# A nanobody against the loop surface of a cysteine hydrolase

The surface covered by this nanobody lay on a cysteine hydrolase from Erysipelotrichales and consisted of three separate stretches of chain, mostly loops with a short piece of helix. All structures were computed, and each reported effect reflects a model's assessment of the interface, not a measurement.

Target sequence: MKTNLNNMNQILFVVDMVNGFCKEGAMADQSIMHIVKPIQELCEKIKPENRYFIADTHGVNDIEFTAFPQHCVKGEVESEVIDELKPYIQTPIIEKNSTNAFHAMKDHPALKDSEIDAYIITGCCSDICVLQFALTLKTYLNAQNIDKKVIVPKNAIETYNAPGHDAKQMNEVSYNLMKAAGIIVVDELN

Starting nanobody: QVQLVESGGGSVQAGGSLRLSCAASGYTPSIALLGWFRQAPGKEREGVAALKWIGGKIYYADSVKGRFTVSLDNAKNTVYLQMNSLKPEDTALYYCAAVRLYLRNWKPPEKYDYWGQGTQVTVSA

This is the structural model for those sequences.
Amino acid sequence: MKTNLNNMNQILFVVDMVNGFCKEGAMADQSIMHIVKPIQELCEKIKPENRYFIADTHGVNDIEFTAFPQHCVKGEVESEVIDELKPYIQTPIIEKNSTNAFHAMKDHPALKDSEIDAYIITGCCSDICVLQFALTLKTYLNAQNIDKKVIVPKNAIETYNAPGHDAKQMNEVSYNLMKAAGIIVVDELN
Amino acid sequence: QVQLVESGGGSVQAGGSLRLSCAASGYTPSIALLGWFRQAPGKEREGVAALKWIGGKIYYADSVKGRFTVSLDNAKNTVYLQMNSLKPEDTALYYCAAVRLYLRNWKPPEKYDYWGQGTQVTVSA
């Protein structure tokens, strides 16, 4: 399904397109880089003030590291947005220390702007940070009786491969869970 | 906590093949690297091969490159070491090991946090 972006007030969230997930480190899978081009194309269609980058950013002793290898430590290269997307950063980066960005931005002005019709969520990982943020944002809007869309373009989200974790399968699971929650999941946005 | 169990060891003539398995259980998302190590009698434990858990990059020691292959079972938390063209010098107790910290140098065994009990491989002339 294609949506005409030229006539909509939309916010674009780019989740965790950081070196620690895309380039190097314990949590990195370079196959994720294929979504960079679709994300760049979306950035070019969205007003600069409506583009928000979310970056996983941790202290060395964060409790999350009991569940995941150490990654994306604040001030280190892993926590930086990848160079391919840095030119599109025009708003303060939203730092999060958990897999669910909503906890870092529930009071953020972007969620309270009555002129915004839709939220577009892109980035990685489809079944973790993207899924958790998308579901939480959608259910937040429902609980507040706010009639705005949450949109996820399949070509602009991705997850990793590991033993017992097949990226293609986990993407499909993520699409189905988001659709079941009333999130608009499309192949691409134009 | 990660638990590792090796299997598939045995005796084979030089030139033969064996496939080792490493079944990982517990909380495997905490793994950064899974490594295969071996220890021959009277020698120190040495790195044979390693798998970066996320992303699947595979590393080999020069002594086994081209003869040994690491592979995965997509349905299970199991990593395999296919050993072909075996030589008497490959005789050793083979271990799988896992580490939570990402290591640029995968070979030092003292850096690994979790170890299996080992499986014996014997290659006769």
């Amino acid at each position: 399904m294609k949506t005409n972006l030229n006539n909509m007030n939309q916010i674009l969230f780019v989740v965790d397109m950081v070196n620690g997930f895309c380039k190097e480190g314990a949590m990195a899978d370079q196959s994720i880089m294929h979504i960079v081009k679709p994300i760049q194309e979306l950035c070019e269609k969205i007003k600069p003030e409506n583009r928000y980058f979310i970056a996983d950013t941790h202290g060395v002793n964060d409790i999350e590291f009991t569940a995941f290898p150490q990654h994306c430590v604040k001030g280190e290269v892993e926590s930086e947005v990848i160079d391919e997307l840095k030119p599109y950063i025009q708003t303060p980066i939203i730092e999060k220390n958990s897999t669910n960005a909503f906890h870092a931005m529930k009071d953020h002005p972007a969620l309270k702007d009555s002129e915004i019709d839709a939220y577009i969520i892109t980035g990685c990982c489809s079944d973790i940070c993207v899924l958790q943020f998308a579901l939480t944002l959608k259910t937040y809007l429902n609980a507040q009786n706010i009639d705005k869309k949450v949109i996820v373009p399949k070509n602009a989200i991705e997850t990793y491969n590991a033993p017992g974790h097949d990226a293609k399968q986990m993407n499909e699971v993520s699409y189905n869970l988001m659709k079941a929650a009333g999130i608009i999941v499309v192949d691409e946005l134009n | 906590q990660v638990q590792l169990v090796e299997s598939g060891g045995g005796s084979v003539q030089a030139g033969g093949s064996l496939r080792l398995s490493c079944a990982a259980s517990g909380y495997t998302p905490s793994i950064a690297l899974l490594g295969w190590f071996r220890q021959a009698p009277g020698k120190e434990r040495e790195g044979v091969a390693a798998l970066k858990w996320i992303g699947g990059k595979i590393y080999y020691a020069d002594s086994v490159k081209g003869r040994f292959t690491v592979s995965l079972d997509n349905a299970k938390n199991t990593v395999y070491l296919q050993m072909n063209s075996l030589k008497p010098e490959d005789t050793a107790l083979y271990y799988c090991a896992a580490v939570r910290l990402y290591l640029r140098n995968w070979k030092p065994p003292e850096k690994y946090d979790y170890w299996g009990q080992g499986t014996q491989v014997t290659v006769s002339a």

Residues are numbered sequentially along each chain, without an antibody scheme. Initially, the binder's CDR1 loop met target Ala67 and Pro69, CDR2 bridged the target loops around Ala26 and Asn161, and CDR3 reached target Glu24 to Ala26 and Phe65.

## CDR2 and its neighbouring loops

As long as the substitution of isoleucine 54 to serine was included, the binder was predicted to fall far short of the starting design. This CDR2 isoleucine had rested against target Met27 and Tyr160, whereas the serine variant could not be placed reliably. A small polar side chain probably left those hydrophobic surfaces uncovered.

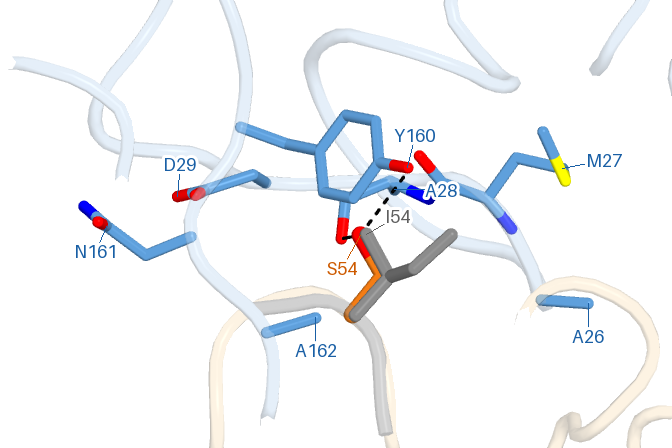
Isoleucine 54 to serine, with the old side chain gray, the new one orange and target residues, including Met27 and Tyr160, blue. Only one of the repeated predictions is pictured each time, with dashes for its possible hydrogen bonds; the description keeps to bonds found in a majority of the models.

The next step combined tyrosine 27 to tryptophan, proline 29 to isoleucine, lysine 52 to tyrosine and glycine 55 to glutamine. The predicted verdict was a severely impaired binder, with no dependable binding geometry. Binder Lys52 had hydrogen-bonded to the backbone of target Gly25, Ala26 and Ala28, which tyrosine could hardly reproduce, although no substitution was tested separately.

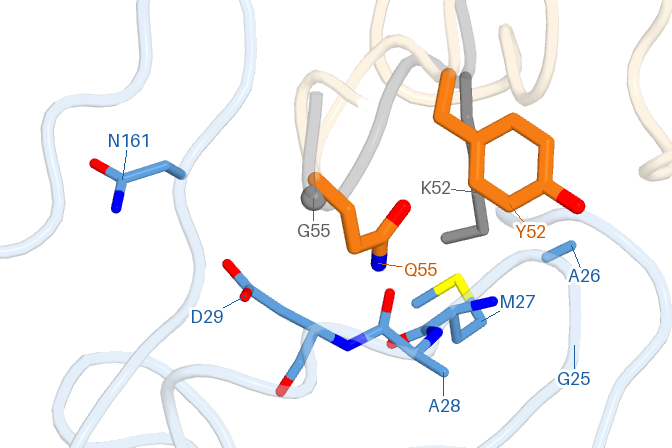
Lysine 52 to tyrosine and glycine 55 to glutamine, overlaid on the earlier pose near target Gly25, Ala26 and Asn161.

After glycine 55 to histidine, the computed affinity was much lower. This CDR2 position kept its backbone hydrogen bond with target Asn161 and added a hydrogen bond to Asp29, while binder Leu101 reached target Gln70. These gains did not explain the decline; the loop may have needed a backbone shape that glycine adopts most easily.

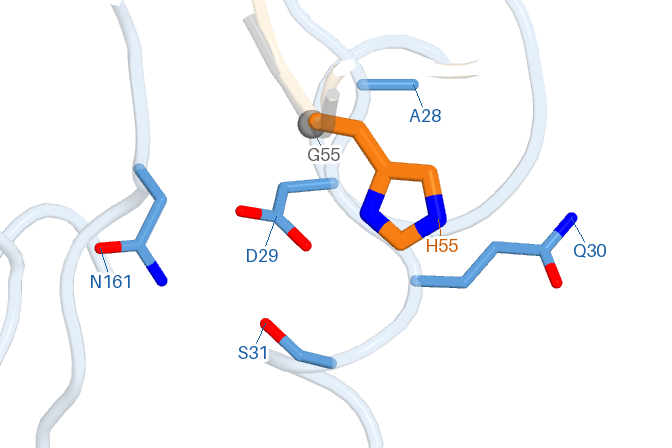
Glycine 55 to histidine beside target Asp29 and Asn161.

Swapping tyrosine 27 to isoleucine, isoleucine 31 to phenylalanine, leucine 51 to aspartate and isoleucine 54 to arginine gave a far weaker predicted binder. Arg54 still lay against target Met27 and Tyr160 and hydrogen-bonded to the Met27 backbone. However, binder position 27 lost target Ala67, and binder Lys52 lost target Ala26. Placing new charges near nonpolar surfaces may have contributed.

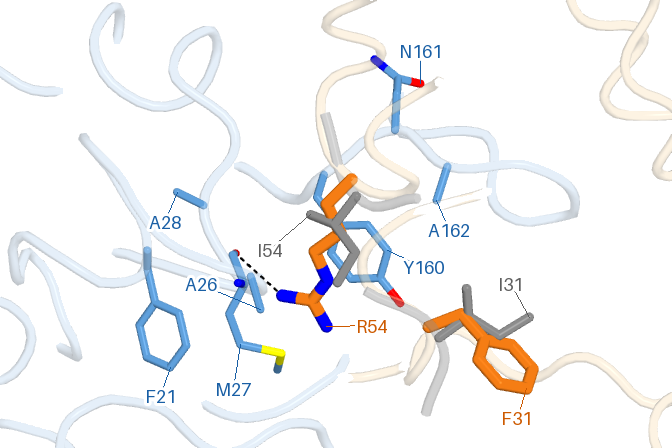
Isoleucine 54 to arginine and isoleucine 31 to phenylalanine, with target Ala26, Met27 and Tyr160.

With leucine 51 to aspartate, glycine 55 to histidine, glycine 56 to serine and tyrosine 102 to aspartate included, the binder was expected to underperform badly. No reliable arrangement emerged. The histidine had already been damaging alone, and this step also removed the CDR3 ring that covered target Gly25 and Ala26. The starting sequence remained the working design.

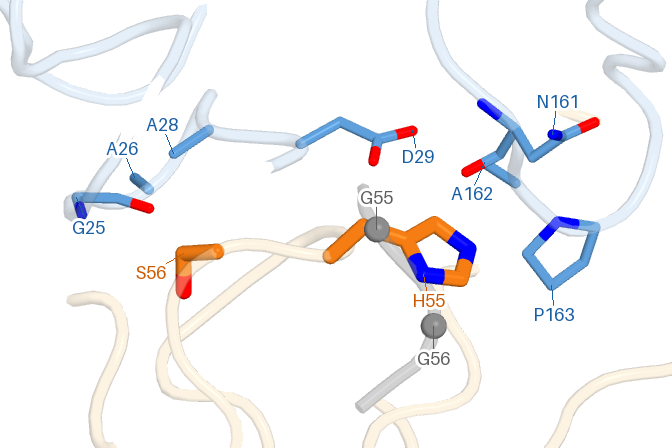
Glycine 55 to histidine and glycine 56 to serine near target Asp29 and Asn161.

## The cleft between the target loops

Proline 29 to phenylalanine, isoleucine 54 to tyrosine, arginine 104 to threonine and proline 109 to alanine were entered together. The verdict was an improved binder in the prediction, and all four were carried forward.

Tyr54 retained target Met27 and Tyr160 and added Ala26 and Pro69, spanning all three stretches. In CDR1, Phe29 met target His165, Ser30 gained a backbone hydrogen bond with target Ala67 and contact with Phe68, and Tyr27 shifted from target Ala67 to Thr66. Neither Thr104 nor Ala109 held a lasting contact, so the binder gave up its salt bridge from Arg104 to target Glu24. The wider reach of Tyr54 was a plausible contributor, but the gain belonged to the set.

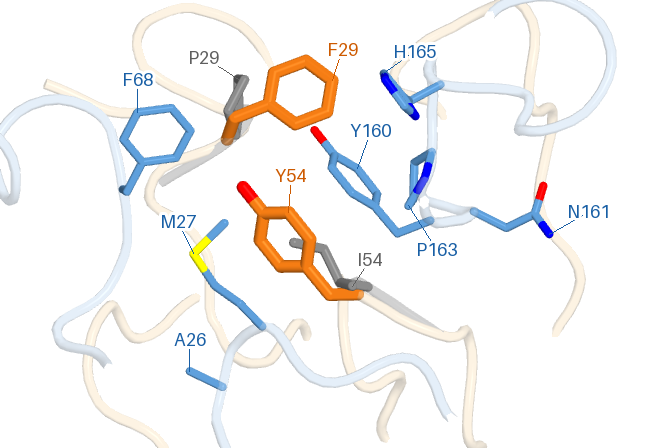
Isoleucine 54 to tyrosine and proline 29 to phenylalanine among target Ala26, Met27, Tyr160 and His165.

After tyrosine 54 to aspartate, the modelled affinity dropped far below that of the working design, and the binder's placement became uncertain. A short, charged side chain was presumably a poor match for the largely nonpolar cleft that the ring had occupied.

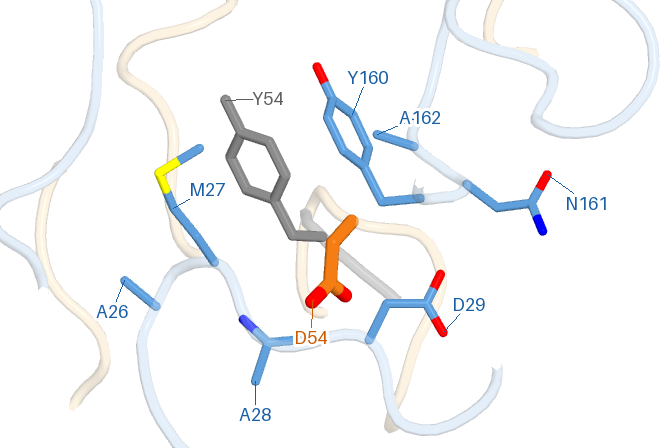
Tyrosine 54 to aspartate, superimposed on the earlier pose beside target Met27 and Tyr160.

With phenylalanine 29 to valine, alanine 32 to tryptophan, tryptophan 53 to leucine and tyrosine 54 to valine swapped in, predicted binding ended up much weaker. Val54 reached only target Met27 and Tyr160, and binder Ser30 lost target Ala67 and Phe68. The new Trp32 touched target Ala26 and Pro69, but covering them from CDR1 apparently did not compensate.

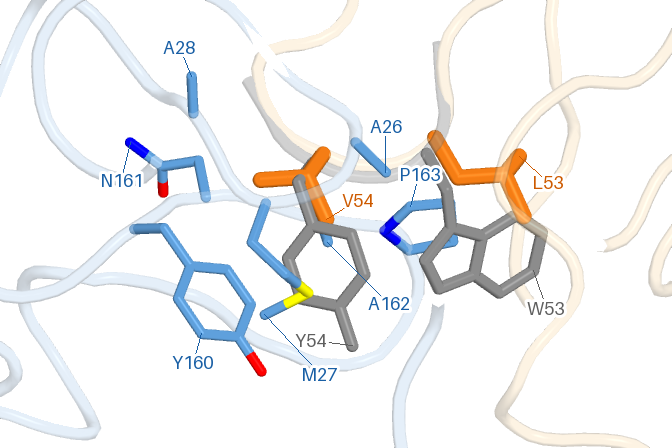
Tyrosine 54 to valine and tryptophan 53 to leucine near target Met27, Tyr160 and Pro163.

When it carried tyrosine 54 to phenylalanine, the binder was predicted to underperform the working design. The ring kept target Met27, Pro69 and Tyr160 but lost Ala26. This suggested that the hydroxyl helped seat the ring in this version of the binder, although no hydrogen bond from it to the target was seen.

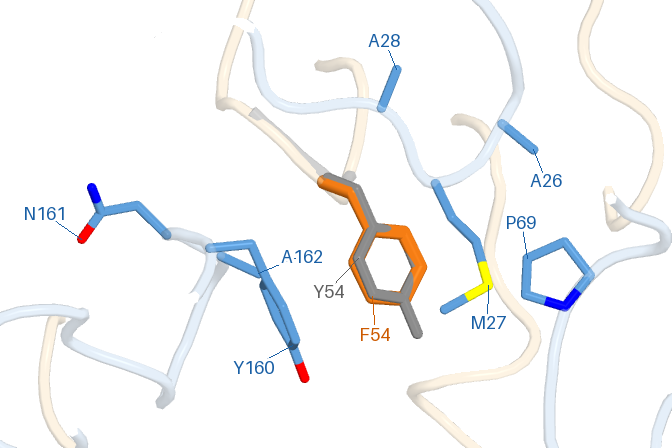
Tyrosine 54 to phenylalanine among target Ala26, Met27, Pro69 and Tyr160.

Another step joined leucine 33 to tyrosine, tyrosine 54 to phenylalanine, leucine 101 to glycine and leucine 103 to isoleucine. The computed verdict was an impaired binder. Here Phe54 kept all of tyrosine's partners, and the other new residues made little or no contact. CDR1 loosened instead, losing target Thr66, His165 and the backbone bond with Ala67, perhaps through altered loop shape.

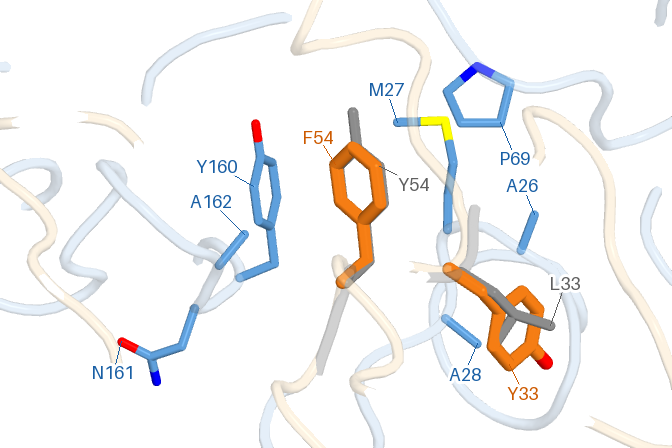
Tyrosine 54 to phenylalanine and leucine 33 to tyrosine, with target Met27, Pro69 and Tyr160.

After tyrosine 27 to asparagine, leucine 51 to asparagine, tyrosine 54 to tryptophan and tyrosine 102 to tryptophan, the predicted affinity was lower. Trp54 exchanged target Pro69 for Phe68, and Asn27 hydrogen-bonded to the target's Thr66 backbone. Meanwhile, binder position 51 lost target Pro163, and position 102 lost its hydrogen bond to target Glu24. Any of these changes could have mattered.

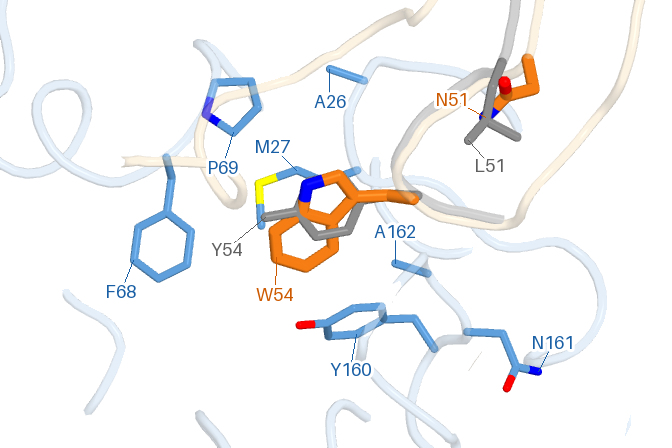
Tyrosine 54 to tryptophan and leucine 51 to asparagine near target Met27, Phe68 and Tyr160.

## The helical edge and the adjoining cleft

Swapping tyrosine 27 to threonine left predicted binding about level with the working design, and the substitution was not kept. Contact with target Thr66 dwindled to a graze, suggesting that this CDR1 ring contributed little at that stage.

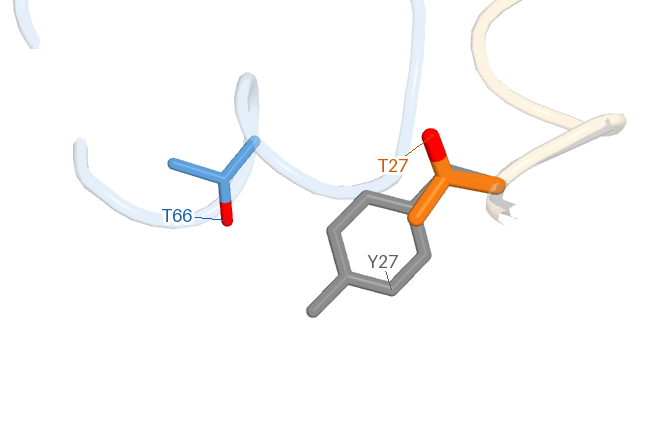
Tyrosine 27 to threonine beside target Thr66.

As long as tyrosine 54 to methionine was present, the binder was expected to trail the working design. Methionine held target Met27 and Tyr160 but missed Ala26 and Pro69, while CDR1 lost target Thr66, Phe68 and His165. A flexible hydrophobic chain seemed unable to replace the broad, rigid ring.

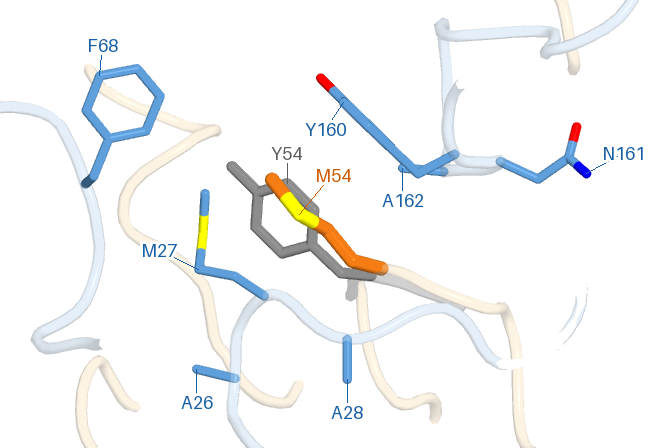
Tyrosine 54 to methionine near target Ala26, Met27 and Tyr160.

For valine 99 to threonine, the predicted verdict was an improved binder, which became the working design. Neither side chain at this CDR3 position consistently touched the target. Binder Arg100 gained a hydrogen bond to the backbone of target Phe68, binder Phe29 moved from target His165 to Phe68, and binder Tyr27 left target Thr66. Threonine resembles valine in shape but carries a hydroxyl, so it may have acted indirectly by repositioning the loops.

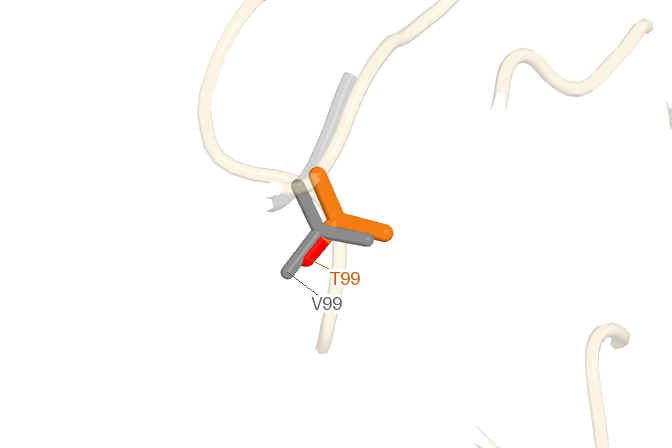
Valine 99 to threonine, with no target residue near enough to be drawn.

After phenylalanine 29 to serine, the computed affinity was higher, and the substitution was kept. Ser29 maintained contact with target Phe68 and added a hydrogen bond to the Ala67 backbone. Binder Tyr27 regained target Thr66, although Arg100 lost its new bond. A small hydrogen-bonding side chain appeared to suit this edge of target backbone better than a bulky ring.

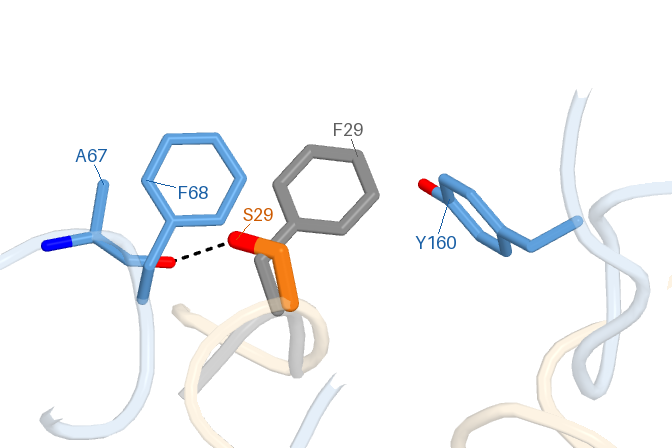
Phenylalanine 29 to serine beside target Ala67, Phe68 and Tyr160.

With tyrosine 54 to phenylalanine swapped into this newer working design, predicted binding ended up about the same, and tyrosine was retained. Position 54 again lost target Ala26, and binder Ser29 lost its hydrogen bond to target Ala67. The contacts did not explain why the earlier penalty had disappeared; the hydroxyl's value seemed to depend on the surrounding sequence.

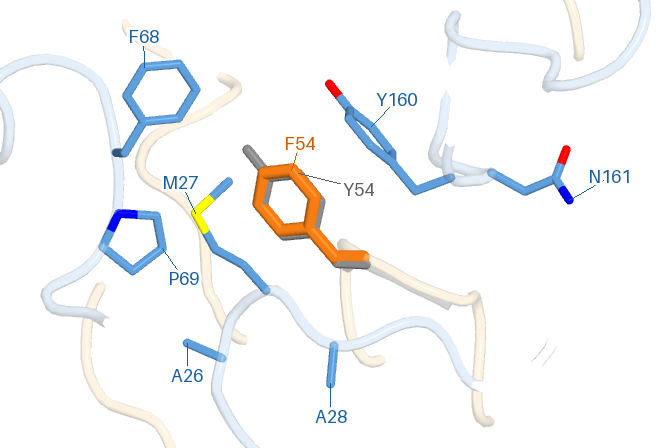
Tyrosine 54 to phenylalanine among target Ala26, Met27, Phe68, Pro69 and Tyr160.

## The whole interface

The best design carried proline 29 to serine, isoleucine 54 to tyrosine, valine 99 to threonine, arginine 104 to threonine and proline 109 to alanine. It was predicted to bind far better than the start, with a confidently modelled interface.

Final nanobody: QVQLVESGGGSVQAGGSLRLSCAASGYTSSIALLGWFRQAPGKEREGVAALKWYGGKIYYADSVKGRFTVSLDNAKNTVYLQMNSLKPEDTALYYCAATRLYLTNWKPAEKYDYWGQGTQVTVSA

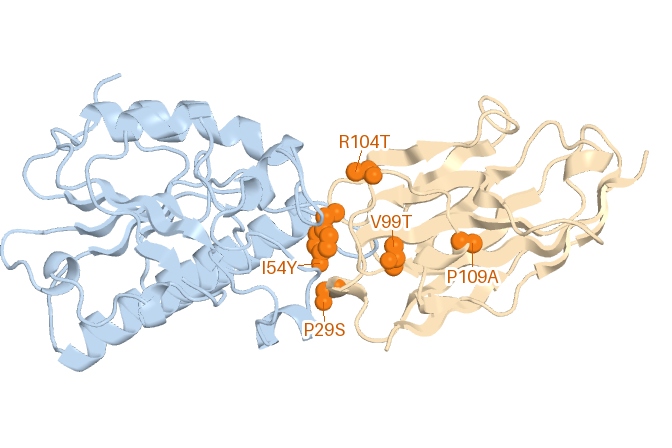
The final complex, with the target pale blue, the binder pale orange and side chains that differ from the start as orange spheres.

The predictions favored an aromatic ring at binder position 54, bridging target Ala26, Met27, Pro69 and Tyr160. Tyrosine was the most dependable choice, with phenylalanine matching it in one background. They also favored glycine at 55, a small hydrogen-bonding serine at 29 and threonine at 99, away from direct contact. Position 27 tolerated a smaller side chain.

The favored design also used Lys52, Ser30 and Arg100 to hydrogen-bond to target backbone, and Tyr102 to cover target Glu24 to Ala26. Hydrophobic binder residues Leu51, Trp53, Leu72 and Val79 surrounded target Pro163, while framework Asp73 and Lys76 made backbone bonds with target Gly164. None of these was varied alone, so their individual importance remained uncertain.

The predictions argued against serine, aspartate or, less severely, methionine at 54, and against histidine at 55. Combinations that disturbed Lys52, Leu51 or Tyr102 also fared poorly, and extra contacts alone did not ensure better predicted binding.